# Shaping a nanobody against a Roseomonas thioredoxin

An arginine, set between a glycine and an isoleucine on a β-strand, marked the site examined here on the thiol reductase thioredoxin of Roseomonas. Further arginines and several nonpolar side chains lay around it.

Target sequence: MASIIAFSAFGRLPMRPVTDPELDSVLAESAPGEVSILYLWGSRCADCDAVRTALRSKPESFRWPGVRWLESDLRDDLRLATRFGLLGIPAFLIFAGRRPRGRITGWPGVPTFTRLVGEQLQRLH

Starting nanobody: EVQLVESGGGVVQPGGSLRLSCAASGFTLSTNVSYWYRQAAGIERELIASITPGGSTAYVDSVKGRFTISRDNSENTMYLQMNSLRAEDTGLYYCASDVLSGSGSYGYYDYYWGQGTLVTVSS

Nothing was measured at the bench, and all structures and changes in binding were computed predictions. Each mutant was made from, and compared with, the best design up to that point, called the reference. Residues were numbered sequentially along each chain, not by an antibody scheme.

## CDR3 and the target's strand

The first mutation, Y106L, replaced a CDR3 tyrosine whose contacts were unknown, because the starting nanobody could not be placed reliably on the target. Predicted affinity was lower. The mutant's position was just as uncertain, leaving no structural explanation.

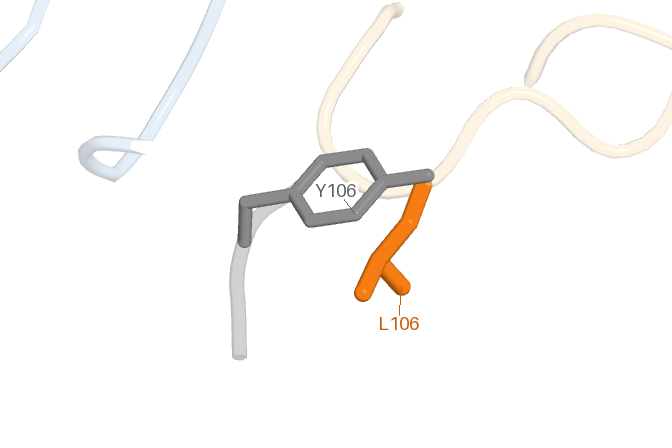
Y106L, with the old binder laid onto the new pose, the old side chain gray and the new one orange; target residues, blue in close-ups, are too distant to appear here. Only one of the repeated predictions is pictured each time, with dashes for its possible hydrogen bonds; the text follows the consensus of the predictions, so the two can differ.

Y109F removed the hydroxyl from another CDR3 tyrosine with no assignable partners. This mutant was inferior by the score, and it too lacked a dependable binding mode.

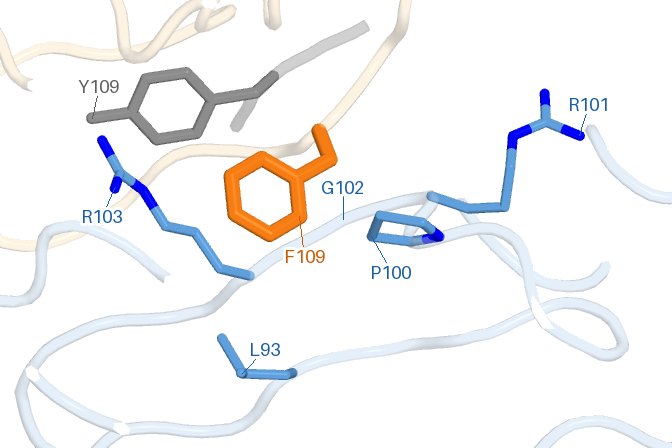
Y109F near target L93 and P100 to R103, with the old binder laid onto the new pose.

A58T in CDR2 was then combined with S105I and D110Y in CDR3, again at positions without known contacts. Predicted binding was reduced. The complex remained ill defined, and no single mutation could be blamed.

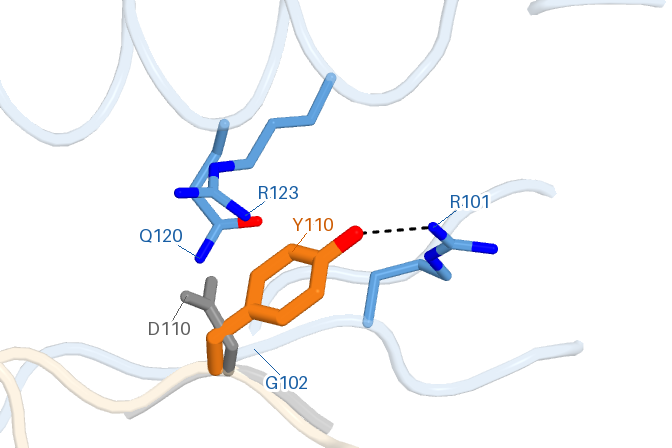
D110Y beside target R101, G102, Q120 and R123.

D98W put a tryptophan at the start of CDR3, in place of an aspartate with no established partner. Predicted affinity was higher, and the mutant became the reference. The nanobody now took up a definite position, with W98 against target L93, P100, G102 and R103. The broad indole probably covered this largely nonpolar patch well, whereas a carboxylate would be costly to bury there.

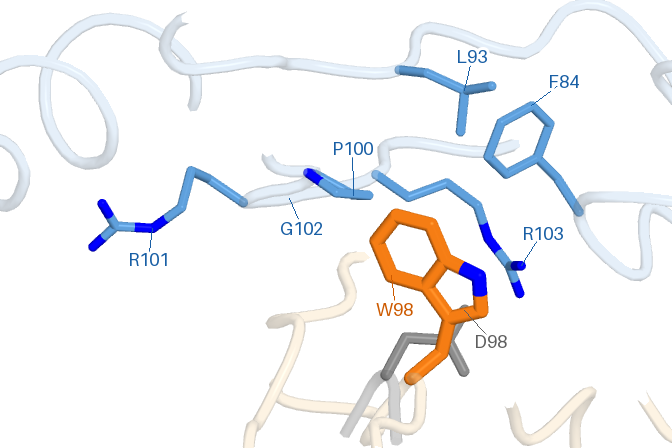
D98W among target F84, L93 and P100 to R103.

## The middle of CDR3 and the neighbouring helix

D110Q neutralized a binder aspartate that had a hydrogen bond to Q120 and a salt bridge with R123, both on a target helix. Predicted binding was essentially unchanged, and the reference was kept. Glutamine hydrogen-bonded to both residues, which may have compensated for the lost charge pair.

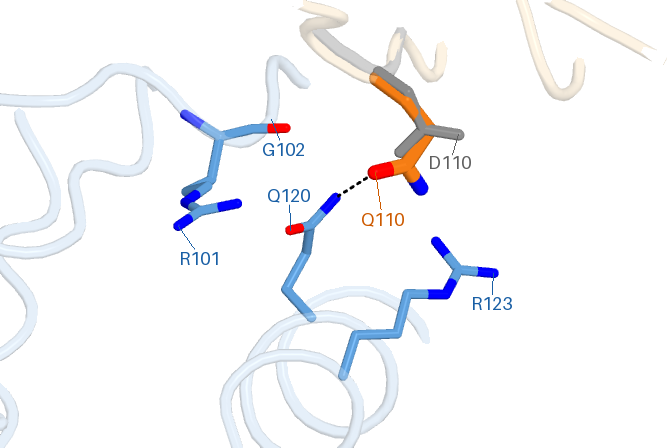
D110Q with target R101, G102, Q120 and R123.

G107K added a long side chain to a glycine whose backbone hydrogen-bonded to target T105. The mutant was superior by the score and was carried forward. The bond between the two backbones persisted, although the other bond to T105 disappeared, as did the packing of binder Y108 against target Q120. The contacts did not explain the gain; possibly replacing glycine stiffened the loop in a shape suited to strand pairing.

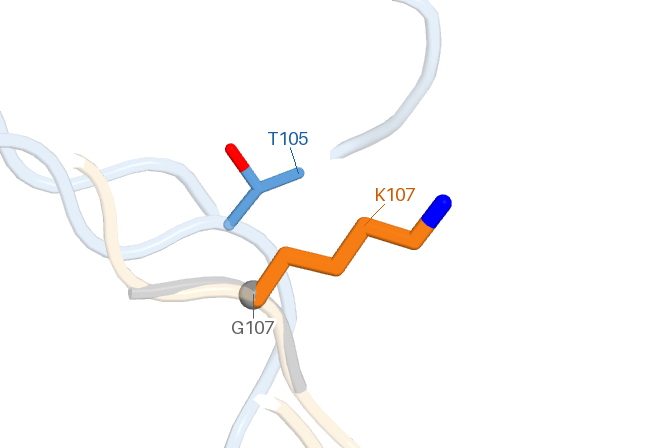
G107K next to target T105.

Y108I replaced a tyrosine that rested on target I104 and L116 and hydrogen-bonded to Q120 and R123. Predicted affinity stayed about level, so the tyrosine was retained. Isoleucine kept only the contact with L116, suggesting that the polar bonds contributed little net stability, perhaps because water competed for them.

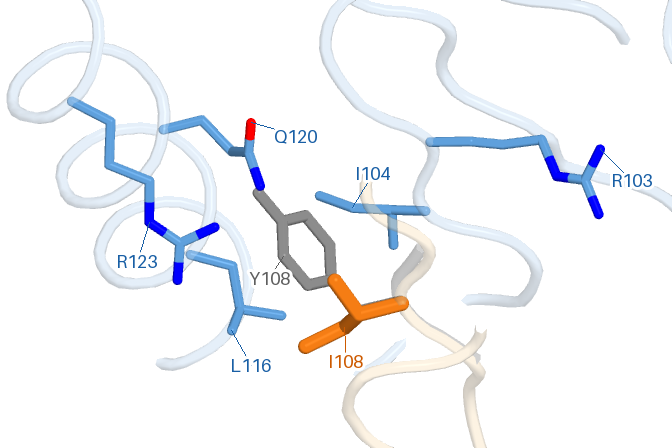
Y108I with target R103, I104, L116, Q120 and R123.

S105M lengthened a serine that only grazed the target loop of G106, W107 and P108. Predicted binding was greatly reduced. No reliable complex emerged, and one possible reason was a lack of room for methionine beside that loop.

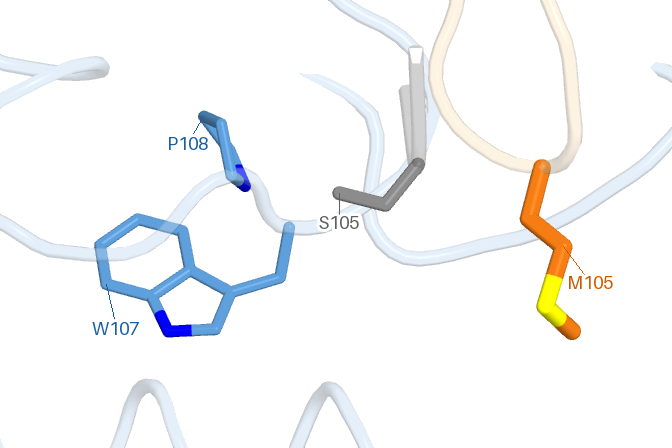
S105M near target W107 and P108, with the mutant laid onto the earlier design's pose.

## Backbone pairing along the strand

Y111F took the hydroxyl from a tyrosine that lay against target P100 and R101 and shared a backbone hydrogen bond with R101. Predicted binding was improved, making this mutant the reference. Phenylalanine preserved the same contacts, so the benefit may have come from no longer having to accommodate a polar group near the proline and the arginine's aliphatic stem.

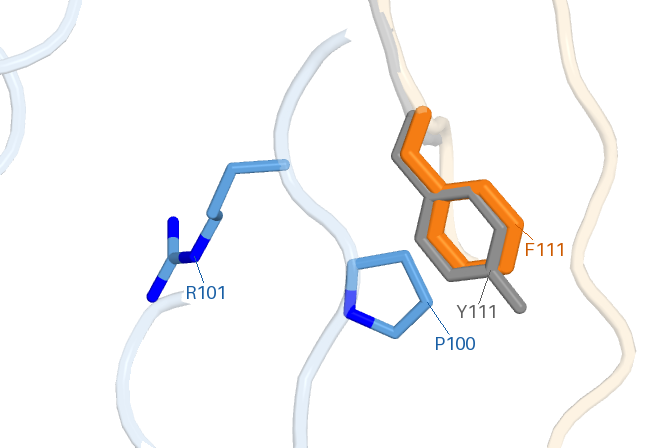
Y111F against target P100 and R101.

K107L substituted leucine for the lysine whose backbone paired with target T105. The score showed no real difference, and lysine stayed in the reference. The backbone bond survived, and binder Y106 gained a contact with target I104. The positive charge thus appeared dispensable, consistent with a position that worked through its main chain.

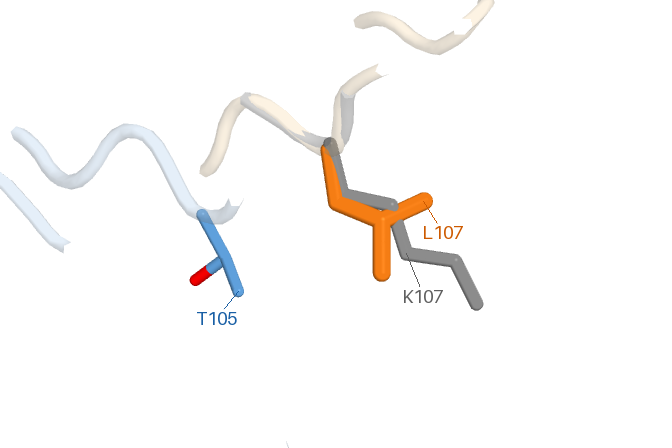
K107L next to target T105.

## CDR1, CDR2 and the base of CDR3

N32V, W98G and F111I were introduced together. In the reference, N32 of CDR1 hydrogen-bonded to target R103, W98 covered target F84, L93, P100, G102 and R103, and F111 met target P100 and R101. Predicted affinity was far lower, and the nanobody could no longer be positioned with confidence. Losing two aromatic rings plausibly stripped away much of the nonpolar contact, although the three effects could not be separated.

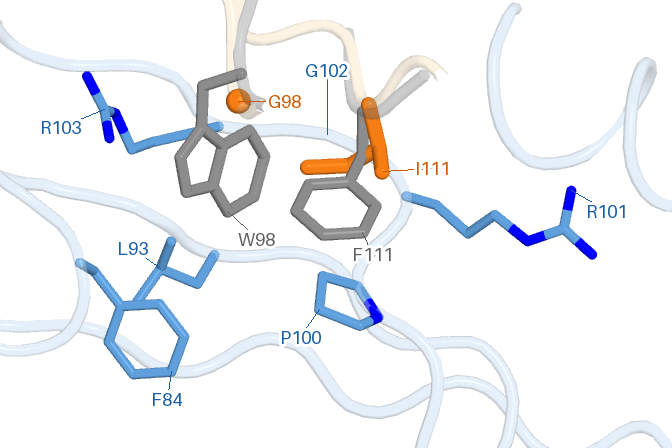
W98G and F111I near target F84, L93 and P100 to R103, with the mutant laid onto the earlier design's pose.

Another mutant combined S50W, K107L and D110Q. S50 in CDR2 had no lasting contact, K107 paired with the backbone of target T105, and D110 engaged target Q120 and R123. The combination was superior by the score, and all three mutations entered the reference.

W50 now leaned on target R83, L107 kept the backbone bond, and Q110 merely brushed target R101, Q120 and R123. Binder Y106 gained packing against target I104, while binder Y108 lost its packing against target R103. An indole suits an arginine neighbour, and the other two mutations had each been neutral in earlier mutants, but S50W was never tested alone and the gain could be assigned only to the set.

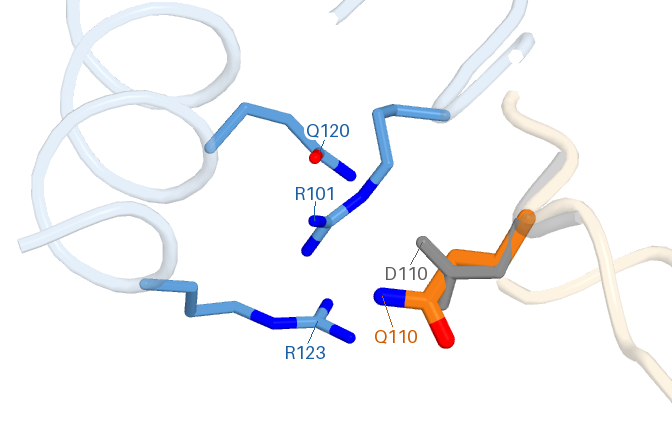
D110Q with target R101, Q120 and R123.

N32S shortened the CDR1 asparagine that hydrogen-bonded to target R103. Predicted binding was reduced. Serine made no persistent contact with the target, probably because it could not reach the arginine.

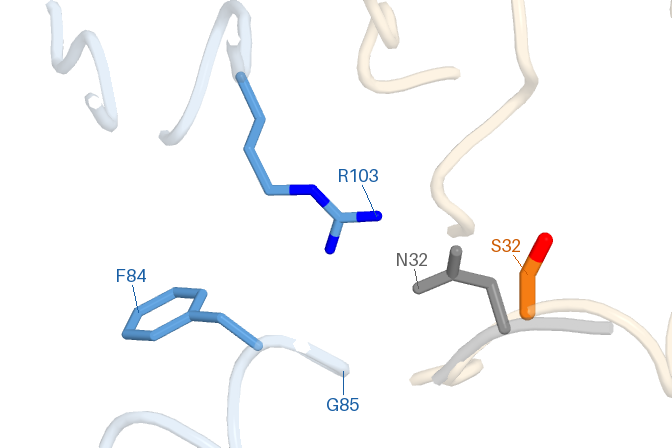
N32S near target F84, G85 and R103.

F111Y returned the hydroxyl to the ring lying on target P100 and R101. The result was inferior by the score. Packing and backbone bonding were again the same for both residues, but the preference for phenylalanine had now appeared in two backgrounds, supporting the idea that the hydroxyl itself was unfavourable.

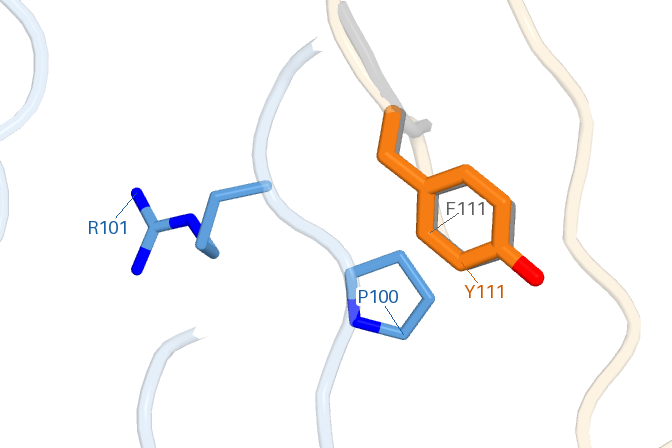
F111Y against target P100 and R101.

A58S, W98D and G104R altered two residues without steady contacts, together with the tryptophan on the target patch around F84, L93 and P100. Predicted affinity was much lower. The binding mode became uncertain, as it had been in every design lacking W98. That pattern pointed to the tryptophan, although the other mutations, including an extra arginine near an arginine-rich surface, might also have contributed.

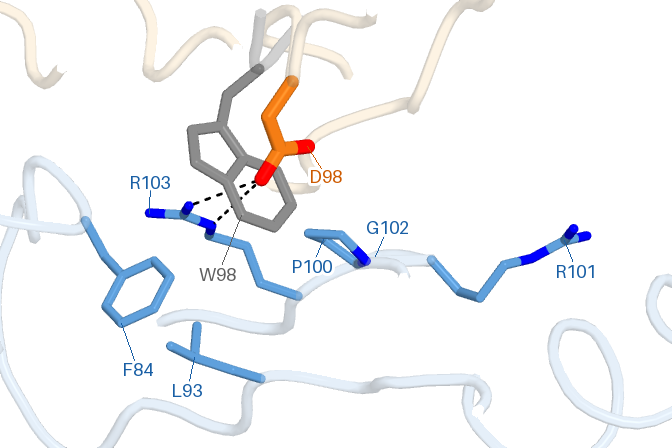
W98D among target F84, L93 and P100 to R103.

## CDR3 side chains over the strand's arginines

Y109V placed a small, branched residue where tyrosine lay against target R103 and paired with its backbone. Predicted binding was sharply reduced. Valine kept both interactions, but binder Y106 lost its contact with target I104. A flat ring probably covered the arginine more effectively, and it may also have supported the shape of the loop.

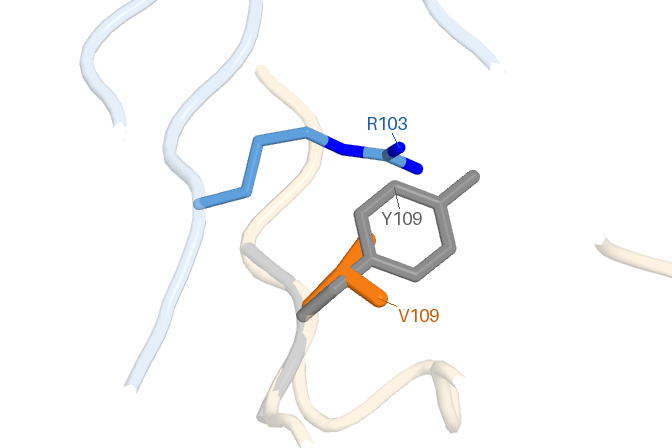
Y109V beside target R103.

Y109F removed only the hydroxyl from the same tyrosine on target R103. Predicted affinity was about the same, and the reference stood. Phenylalanine retained the packing and the backbone bond, suggesting that the ring mattered more than the hydroxyl in this complex. The same mutation had been unfavourable in the poorly placed starting nanobody, so the tolerance seemed to depend on context.

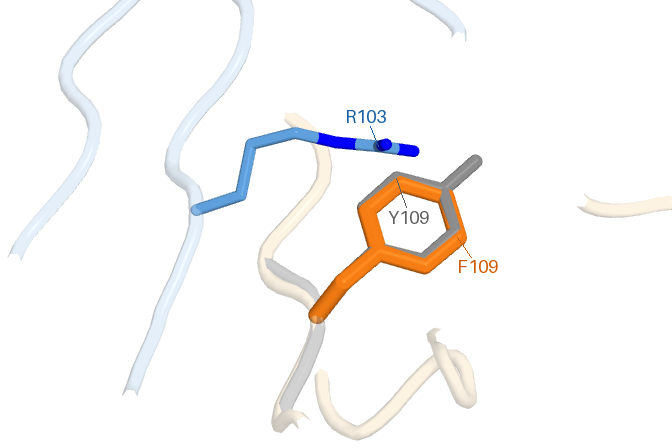
Y109F beside target R103.

F111R exchanged the ring on target P100 and R101 for a flexible, positively charged side chain. This mutant was far inferior by the score and had no trustworthy placement. It probably lost nonpolar packing while also meeting repulsion from target R99 and R101.

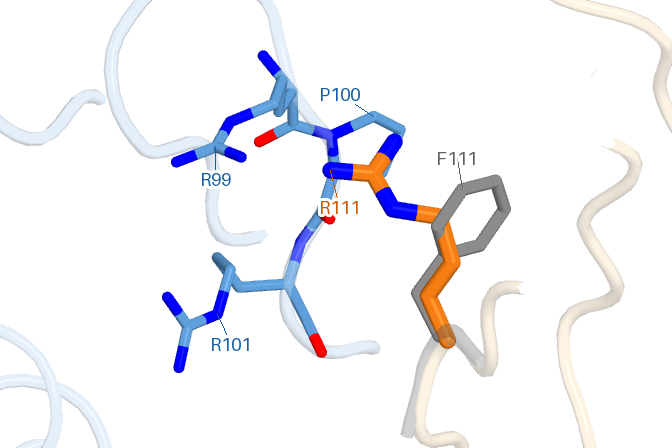
F111R near target R99, P100 and R101, with the mutant laid onto the earlier design's pose.

## The interface as a whole

The best design carried S50W, D98W, G107L, D110Q and Y111F. Its predicted affinity was far higher than that of the starting nanobody, and its interface was modelled with confidence.

Final nanobody: EVQLVESGGGVVQPGGSLRLSCAASGFTLSTNVSYWYRQAAGIERELIAWITPGGSTAYVDSVKGRFTISRDNSENTMYLQMNSLRAEDTGLYYCASWVLSGSGSYLYYQFYWGQGTLVTVSS

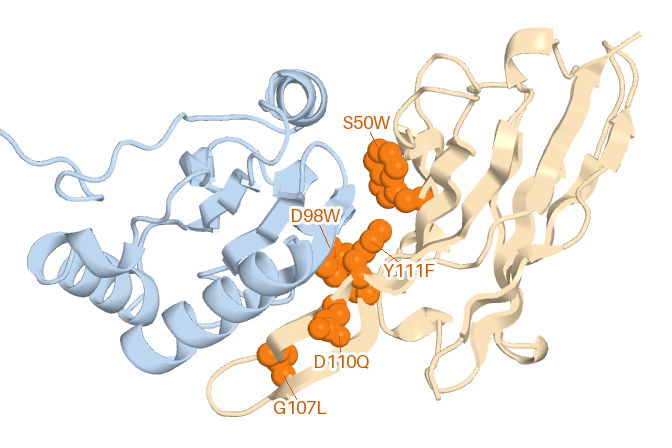
The final complex, with the target pale blue, the binder pale orange and the side chains that differ from the start as orange spheres.

The predictions favoured a CDR3 that paired with the target's strand, using the backbone of binder positions 107, 109 and 111 to bond with target T105, R103 and R101, respectively. Around this pairing they favoured aromatic side chains: tryptophan at 98 on the target's F84, L93 and P100 patch, phenylalanine at 111 over target P100 and R101, and tyrosine or phenylalanine at 109 over target R103. Asparagine at binder position 32 was preferred to serine as a further partner for that arginine, and either lysine or leucine served at 107 in place of glycine.

Binder Y106 and Y108 extended the packing to target I104 and L116, although position 108 tolerated isoleucine and position 110 needed no negative charge. Binder W50 against target R83 was favoured as part of a combination. The changes to avoid, according to the predictions, were valine at 109, a hydroxyl or an arginine at 111, methionine at 105, and combinations that removed the tryptophan at 98.